User: Which surface does this nanobody cover on its target, a DUF1330 domain-containing protein from Burkholderiales?

Target: MTAYIVCLIDVTDPDGYSKYVELAGPAVQKNGGRFLARGSEVEALEGACRPGRVVIAAFDDMEAARRSYRSPEYQRARTYRIGAASFQAILVSGS

Starting nanobody: QVQLQESGGGLVQAGGSLRLSCAASGRTISTFVMGWFRQAPGKEREFVATVSSDGSSTVYADFVKGRFTLSRDNAKNMVYLQMNSLKPEDTAVYYCGAGVDYFPVTGERSYYYWGQGTQVTVSS

Here is the predicted structure of the unmutated complex.
Amino acid sequence: MTAYIVCLIDVTDPDGYSKYVELAGPAVQKNGGRFLARGSEVEALEGACRPGRVVIAAFDDMEAARRSYRSPEYQRARTYRIGAASFQAILVSGS
Amino acid sequence: QVQLQESGGGLVQAGGSLRLSCAASGRTISTFVMGWFRQAPGKEREFVATVSSDGSSTVYADFVKGRFTLSRDNAKNMVYLQMNSLKPEDTAVYYCGAGVDYFPVTGERSYYYWGQGTQVTVSS
């Protein structure tokens, strides 16, 4: 069952966040992630949730997504976004 | 922090050409995606073209594809937009933007550094 990591992001320090993107993109792809959205236009349709940036990555299953998130490569990249963005990520199983 | 300054705008007849330049300072742009956006009076800023940090991949808005060529020179910290076959509809202030990604991105909100803009006016 395809799984998705969905990230809702507001960048507050673009210089720091840029380093995260440079490292995180390849780390996600190395671990089987496929980007469905990143850097795209975001339109808030209703509600209070209005992130400036949304990332969606697809994985073959929930465990593949967990391995990617927990990977040494991704966790190293993650350190560069601490303090550089408001970052919320959820993992969801597809239909 | 990176500072961006556009130049090369002006008045040109329909069918003519202009070359816009974006000079960056304060930091190298070699790790940033770079883009051009434009804004006509009373309209929202719209995507024109974007190029990956290493220059290997470029994306154009549908309305400008075939007429404009985007390039970058990371050694000189410069970005260029060659605009050919200009139409009156291309009249706008053109803005250079730098974003946090290494790949082409079309969303305006992915660009965090902006120049002040350069006016392009195309007469009929």

Model: It lies mainly through CDR3 across the target's helical P14 to P26, loop residues R38 and G39, and strand residues V11, G52 and R53. Numbering is sequential along each chain, not an antibody scheme. Structures and outcomes alike are computed, with nothing measured in a lab.

User: The first trial mutates the binder's CDR3, G to E at position 107. Improvement or regression?

Model: A large predicted regression. G107 makes a backbone hydrogen bond with the target's G39, while the variant has no reliable placement. This close approach may leave no room for a side chain.

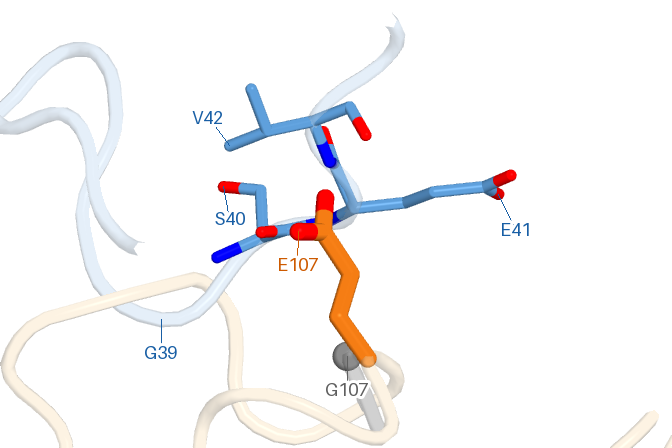
G to E at position 107, overlaid on the earlier pose near target G39 and S40, with the old side chain gray, the new orange and target residues blue. In every panel, a dashed line is a polar contact in that particular model; only those that persist from model to model count as bonds in the text.

User: Would F to H at position 32, in CDR1, with Y to D at position 112, in CDR3, outcompete the current lead?

Model: Plausibly not; they are predicted to be evenly matched. F32 grazes the target's D15 and S18, whereas H32 makes no lasting contact. D112 keeps target P14, loses V11 and forms a salt bridge with R53, which the binder's D101 gives up. Gains and losses may cancel.

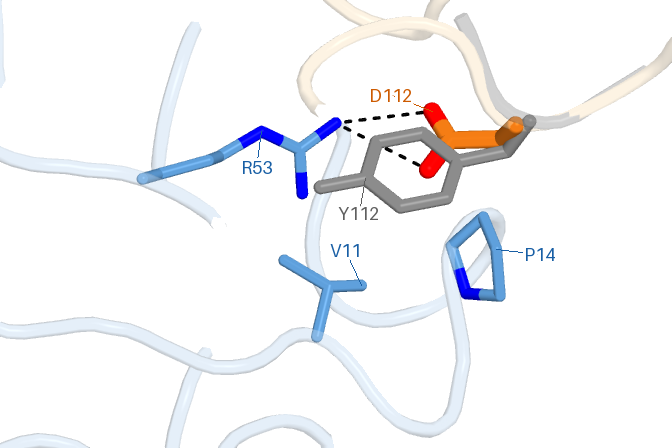
Y to D at position 112, with target V11, P14 and R53.

User: After D to Y at position 101, in CDR3, how well does it bind?

Model: Far less well, by prediction. D101 pairs with the target's positive R53, which neutral tyrosine cannot do. That may be why no dependable pose emerges.

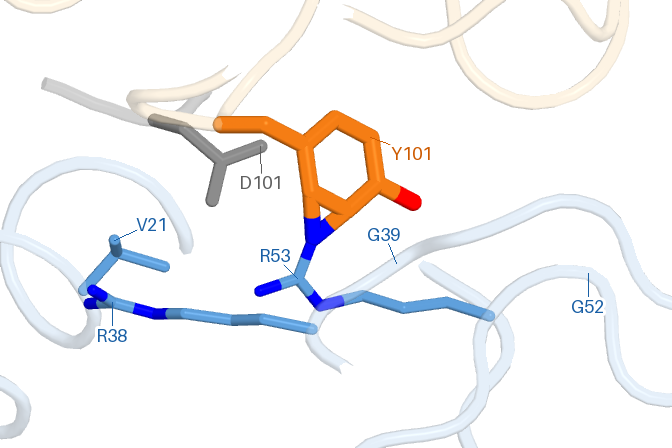
D to Y at position 101, with target V21, R38 and R53.

User: Is R to H at position 27, in CDR1, with V to A at position 105, in CDR3, a gain or a loss?

Model: Neither; it is predicted to perform on par. H27 loses the salt bridge to target D15, A105 still touches target G39, and the binder's T106 gains a backbone hydrogen bond there. The bridge seems dispensable in this combination.

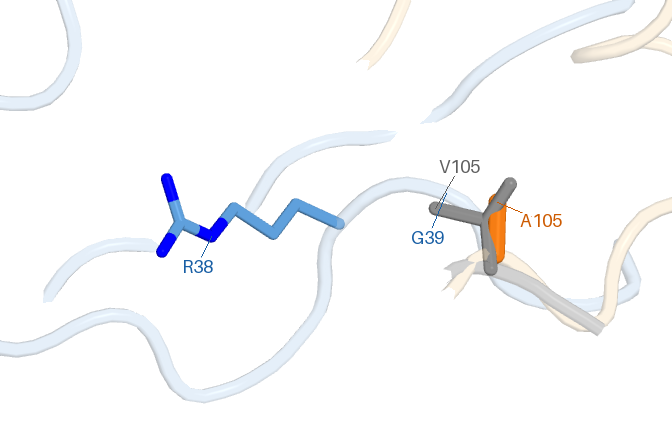
V to A at position 105, with target R38 and G39.

User: Would V to T at position 100 with S to R at position 110, both in CDR3, beat the current lead?

Model: No, it is expected to lose badly. V100 nestles against target P14, Y17 and S18, with a backbone hydrogen bond to S18; S110 only brushes target G39 and R53. The variant cannot be placed reliably, and either mutation could be responsible.

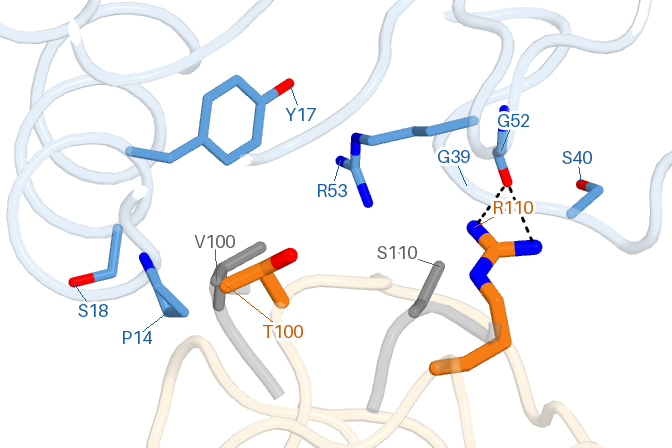
V to T at position 100 and S to R at position 110, with target P14, S18, G39 and R53.

User: How does it fare with F to H at position 32 and S to N at position 110?

Model: Better, by prediction, and this becomes the current lead. H32 again has no lasting contact, but N110 rests against target G39 and hydrogen bonds to its backbone and to R53. The amide plausibly reaches partners that serine cannot, though this trial does not separate the mutations.

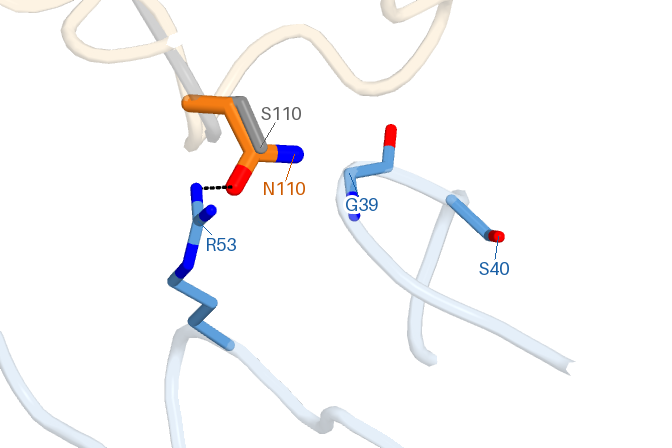
S to N at position 110, with target G39, S40 and R53.

User: Does D to Y at position 101 with R to S at position 109, in CDR3, help or hurt?

Model: It is predicted to hurt greatly. In the current lead, D101 touches target V21 and pairs with R53, while R109 lies against target G52. No trustworthy pose remains. Y101 was already costly alone, so the effect of S109 is unclear.

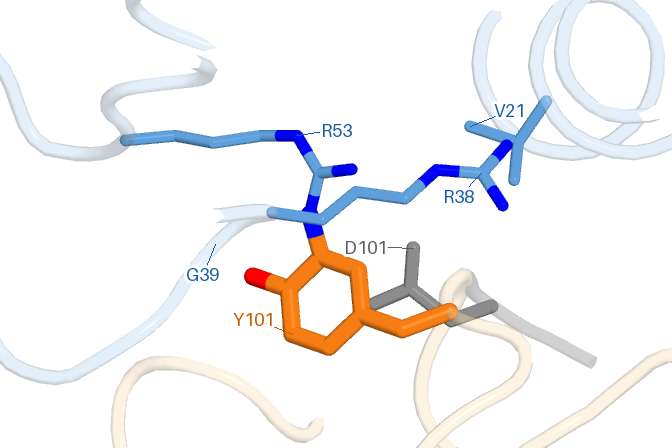
D to Y at position 101, with target V21, R38 and R53.

User: Would Y to S at position 102 with F to E at position 103, both in CDR3, win out?

Model: No, it is predicted to lose. Y102 covers target V21, E22 and P26, while S102 makes no steady contact. E103 trades the ring's contacts with target V21 and R38 for a salt bridge to R38, which apparently cannot make up for the lost aromatic surface.

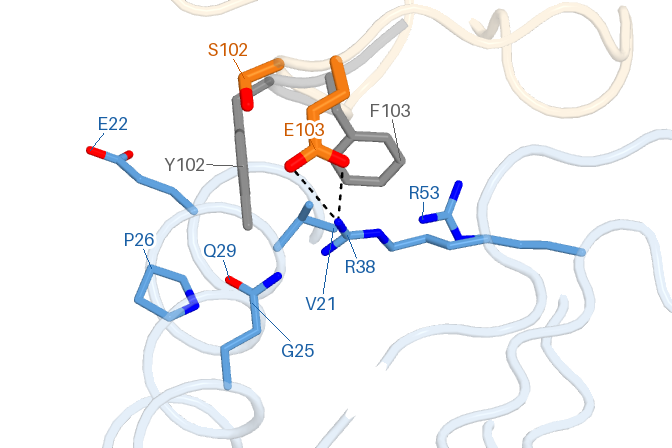
Y to S at position 102 and F to E at position 103, with target V21, E22, P26 and R38.

User: How well does it bind after V to T at position 105?

Model: Probably better, the prediction suggests, so T105 joins the current lead. Both side chains sit against target G39, so the contacts do not explain the gain. A similarly shaped but more polar residue may suit this loop.

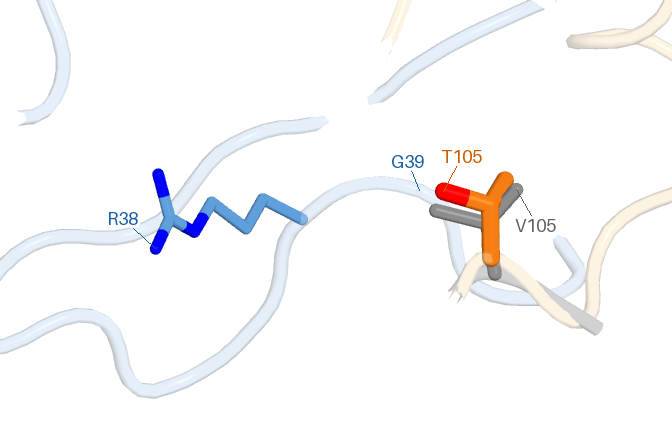
V to T at position 105, with target R38 and G39.

User: Is F to G at position 103 with N to S at position 110 a step forward or back?

Model: A long step back in the prediction, with no credible pose. Glycine removes the ring lying against target R38, and serine removes the amide bonding to target G39 and R53. Either loss could matter.

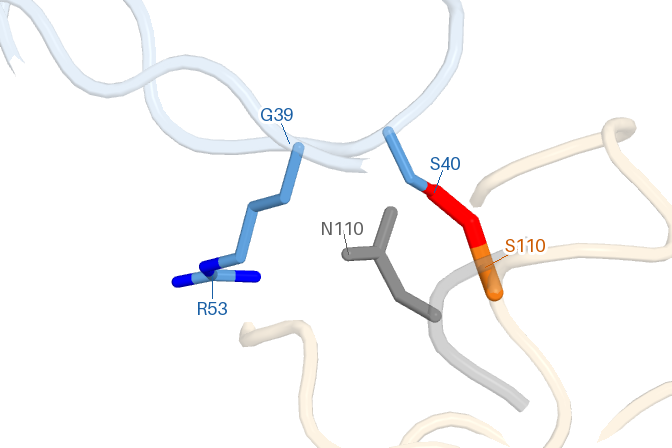
N to S at position 110, with target G39, S40 and R53.

User: Would F to L at position 103 with Y to F at position 112 outcompete the current lead?

Model: No, it is expected to fall far behind. F112 keeps target V11 and P14, but L103 hardly reaches R38, which the binder's D101 and Y102 now engage. Binder V100 loses target S18, and Y102 loses target E22. CDR3 appears to shift, though neither mutation is isolated.

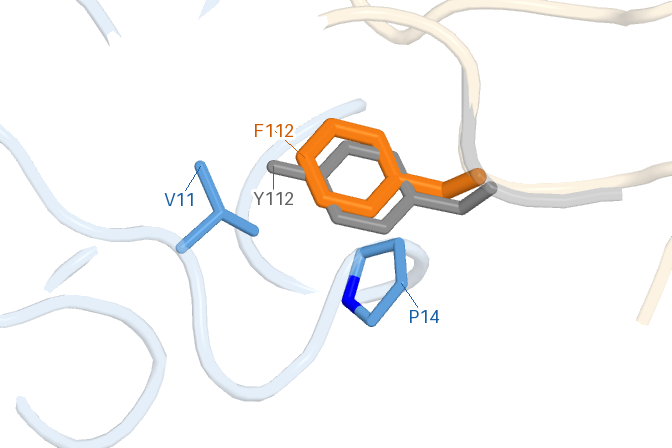
Y to F at position 112, with target V11 and P14.

User: What happens to binding after V to R at position 100?

Model: It is predicted to weaken sharply. Valine's fit against target P14, Y17 and S18 gives way to no reliable pose. The long, charged side chain seems poorly accommodated in this particular design.

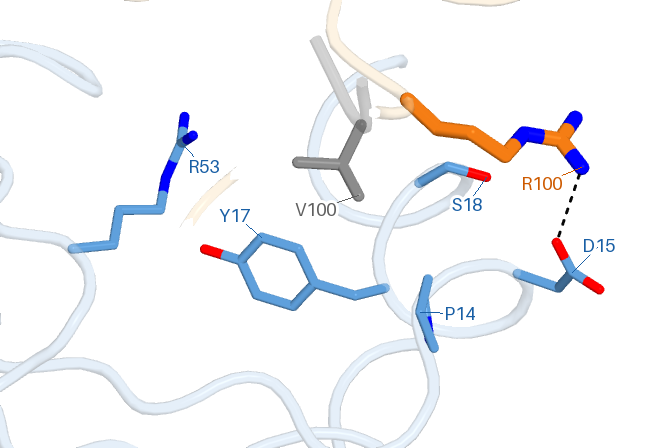
V to R at position 100, with target P14, D15, Y17 and S18.

User: Is V to S at position 100 with G to D at position 107 an improvement or a regression?

Model: A large predicted regression, with no dependable placement. Serine offers less surface to the target's helix, and aspartate may crowd the backbone contact with target G39, as suspected for glutamate. Their effects cannot be separated.

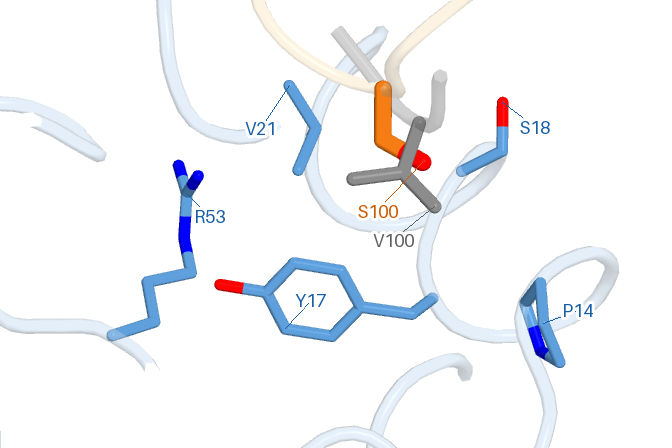
V to S at position 100, with target P14, Y17 and S18.

User: Would R to F at position 27 with N to F at position 110 beat the current lead?

Model: No, a heavy loss is predicted, and the pose is uncertain. Phenylalanine can supply neither R27's salt bridge to target D15 nor N110's hydrogen bonds to target G39 and R53. Since H27 was tolerated earlier, position 110 is the likelier cause, though unproven.

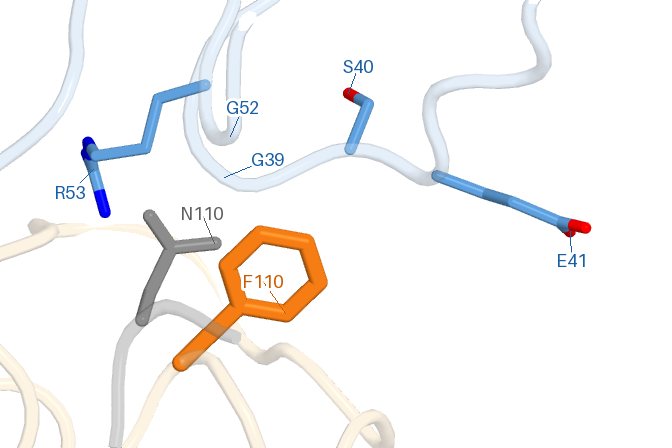
N to F at position 110, with target G39, S40 and R53.

User: After Y to N at position 112, how well does it bind?

Model: Much less well, by prediction, with no convincing pose. The ring covering target V11 and P14 is gone. Aspartate was tolerated here in another background, perhaps because it gained a salt bridge that asparagine cannot form.

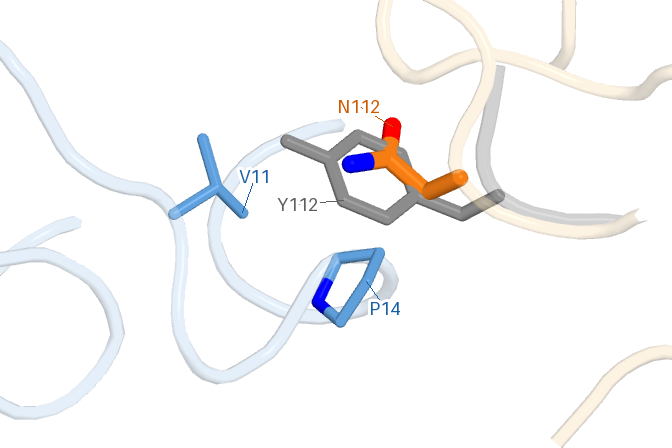
Y to N at position 112, with target V11 and P14.

User: Is H to F at position 32 with V to R at position 100 a gain or a loss?

Model: A predicted gain, and both mutations enter the current lead. R100 keeps target P14 and S18 and adds a salt bridge to D15, while giving up Y17 and the backbone hydrogen bond. Since R100 fared so badly with H32, its success appears to depend on F32. Neither residue at position 32 steadily touches the target, so the effect may be indirect, perhaps through supporting CDR3.

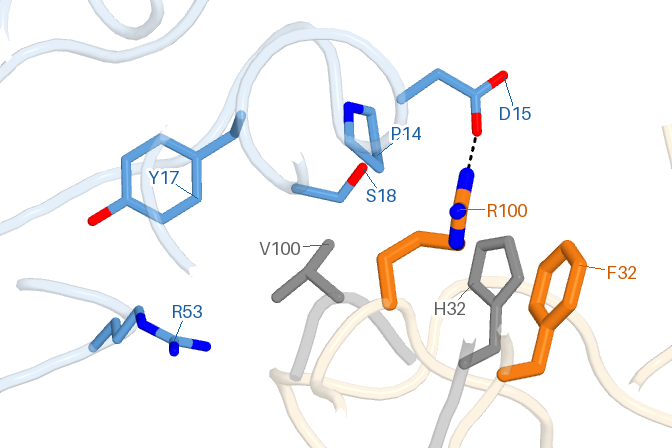
V to R at position 100 and H to F at position 32, with target P14, D15 and S18.

User: Which design is best overall?

Model: That last variant, predicted to bind far better than the start, with a confidently modelled interface. It carries R100, T105 and N110, with the original F32 restored.

Final nanobody: QVQLQESGGGLVQAGGSLRLSCAASGRTISTFVMGWFRQAPGKEREFVATVSSDGSSTVYADFVKGRFTLSRDNAKNMVYLQMNSLKPEDTAVYYCGAGRDYFPTTGERNYYYWGQGTQVTVSS

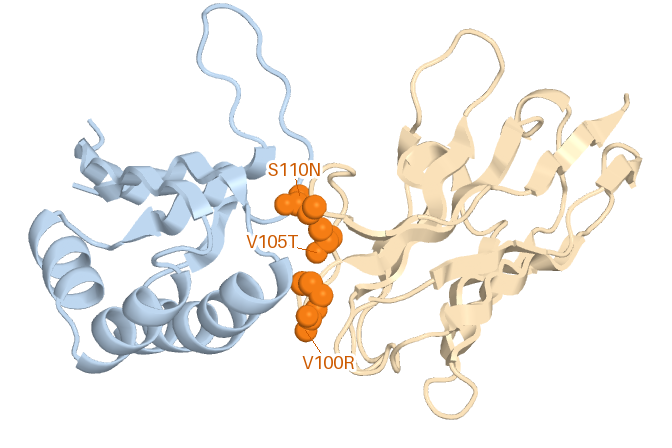
The whole final complex, with the target pale blue, the binder pale orange and side chains that differ from the start as orange spheres.

User: So what does this target want from a binder?

Model: The predictions favor a CDR3 spanning helix and loop. For the target's R53, they favor acidic D101 and the amide of N110, which also bonds to target G39. Along that loop, the binder does best with threonine at 105 and glycine at 107. Aromatic rings at binder positions 102, 103 and 112 suit the patches around target V21, R38 and P14, respectively. The target's D15 accepts arginines at binder positions 27 and 100, the latter when paired with F32.

They disfavor an acidic side chain at 107, tyrosine at 101, R100 alongside H32, and removing aromatic rings without compensating contacts.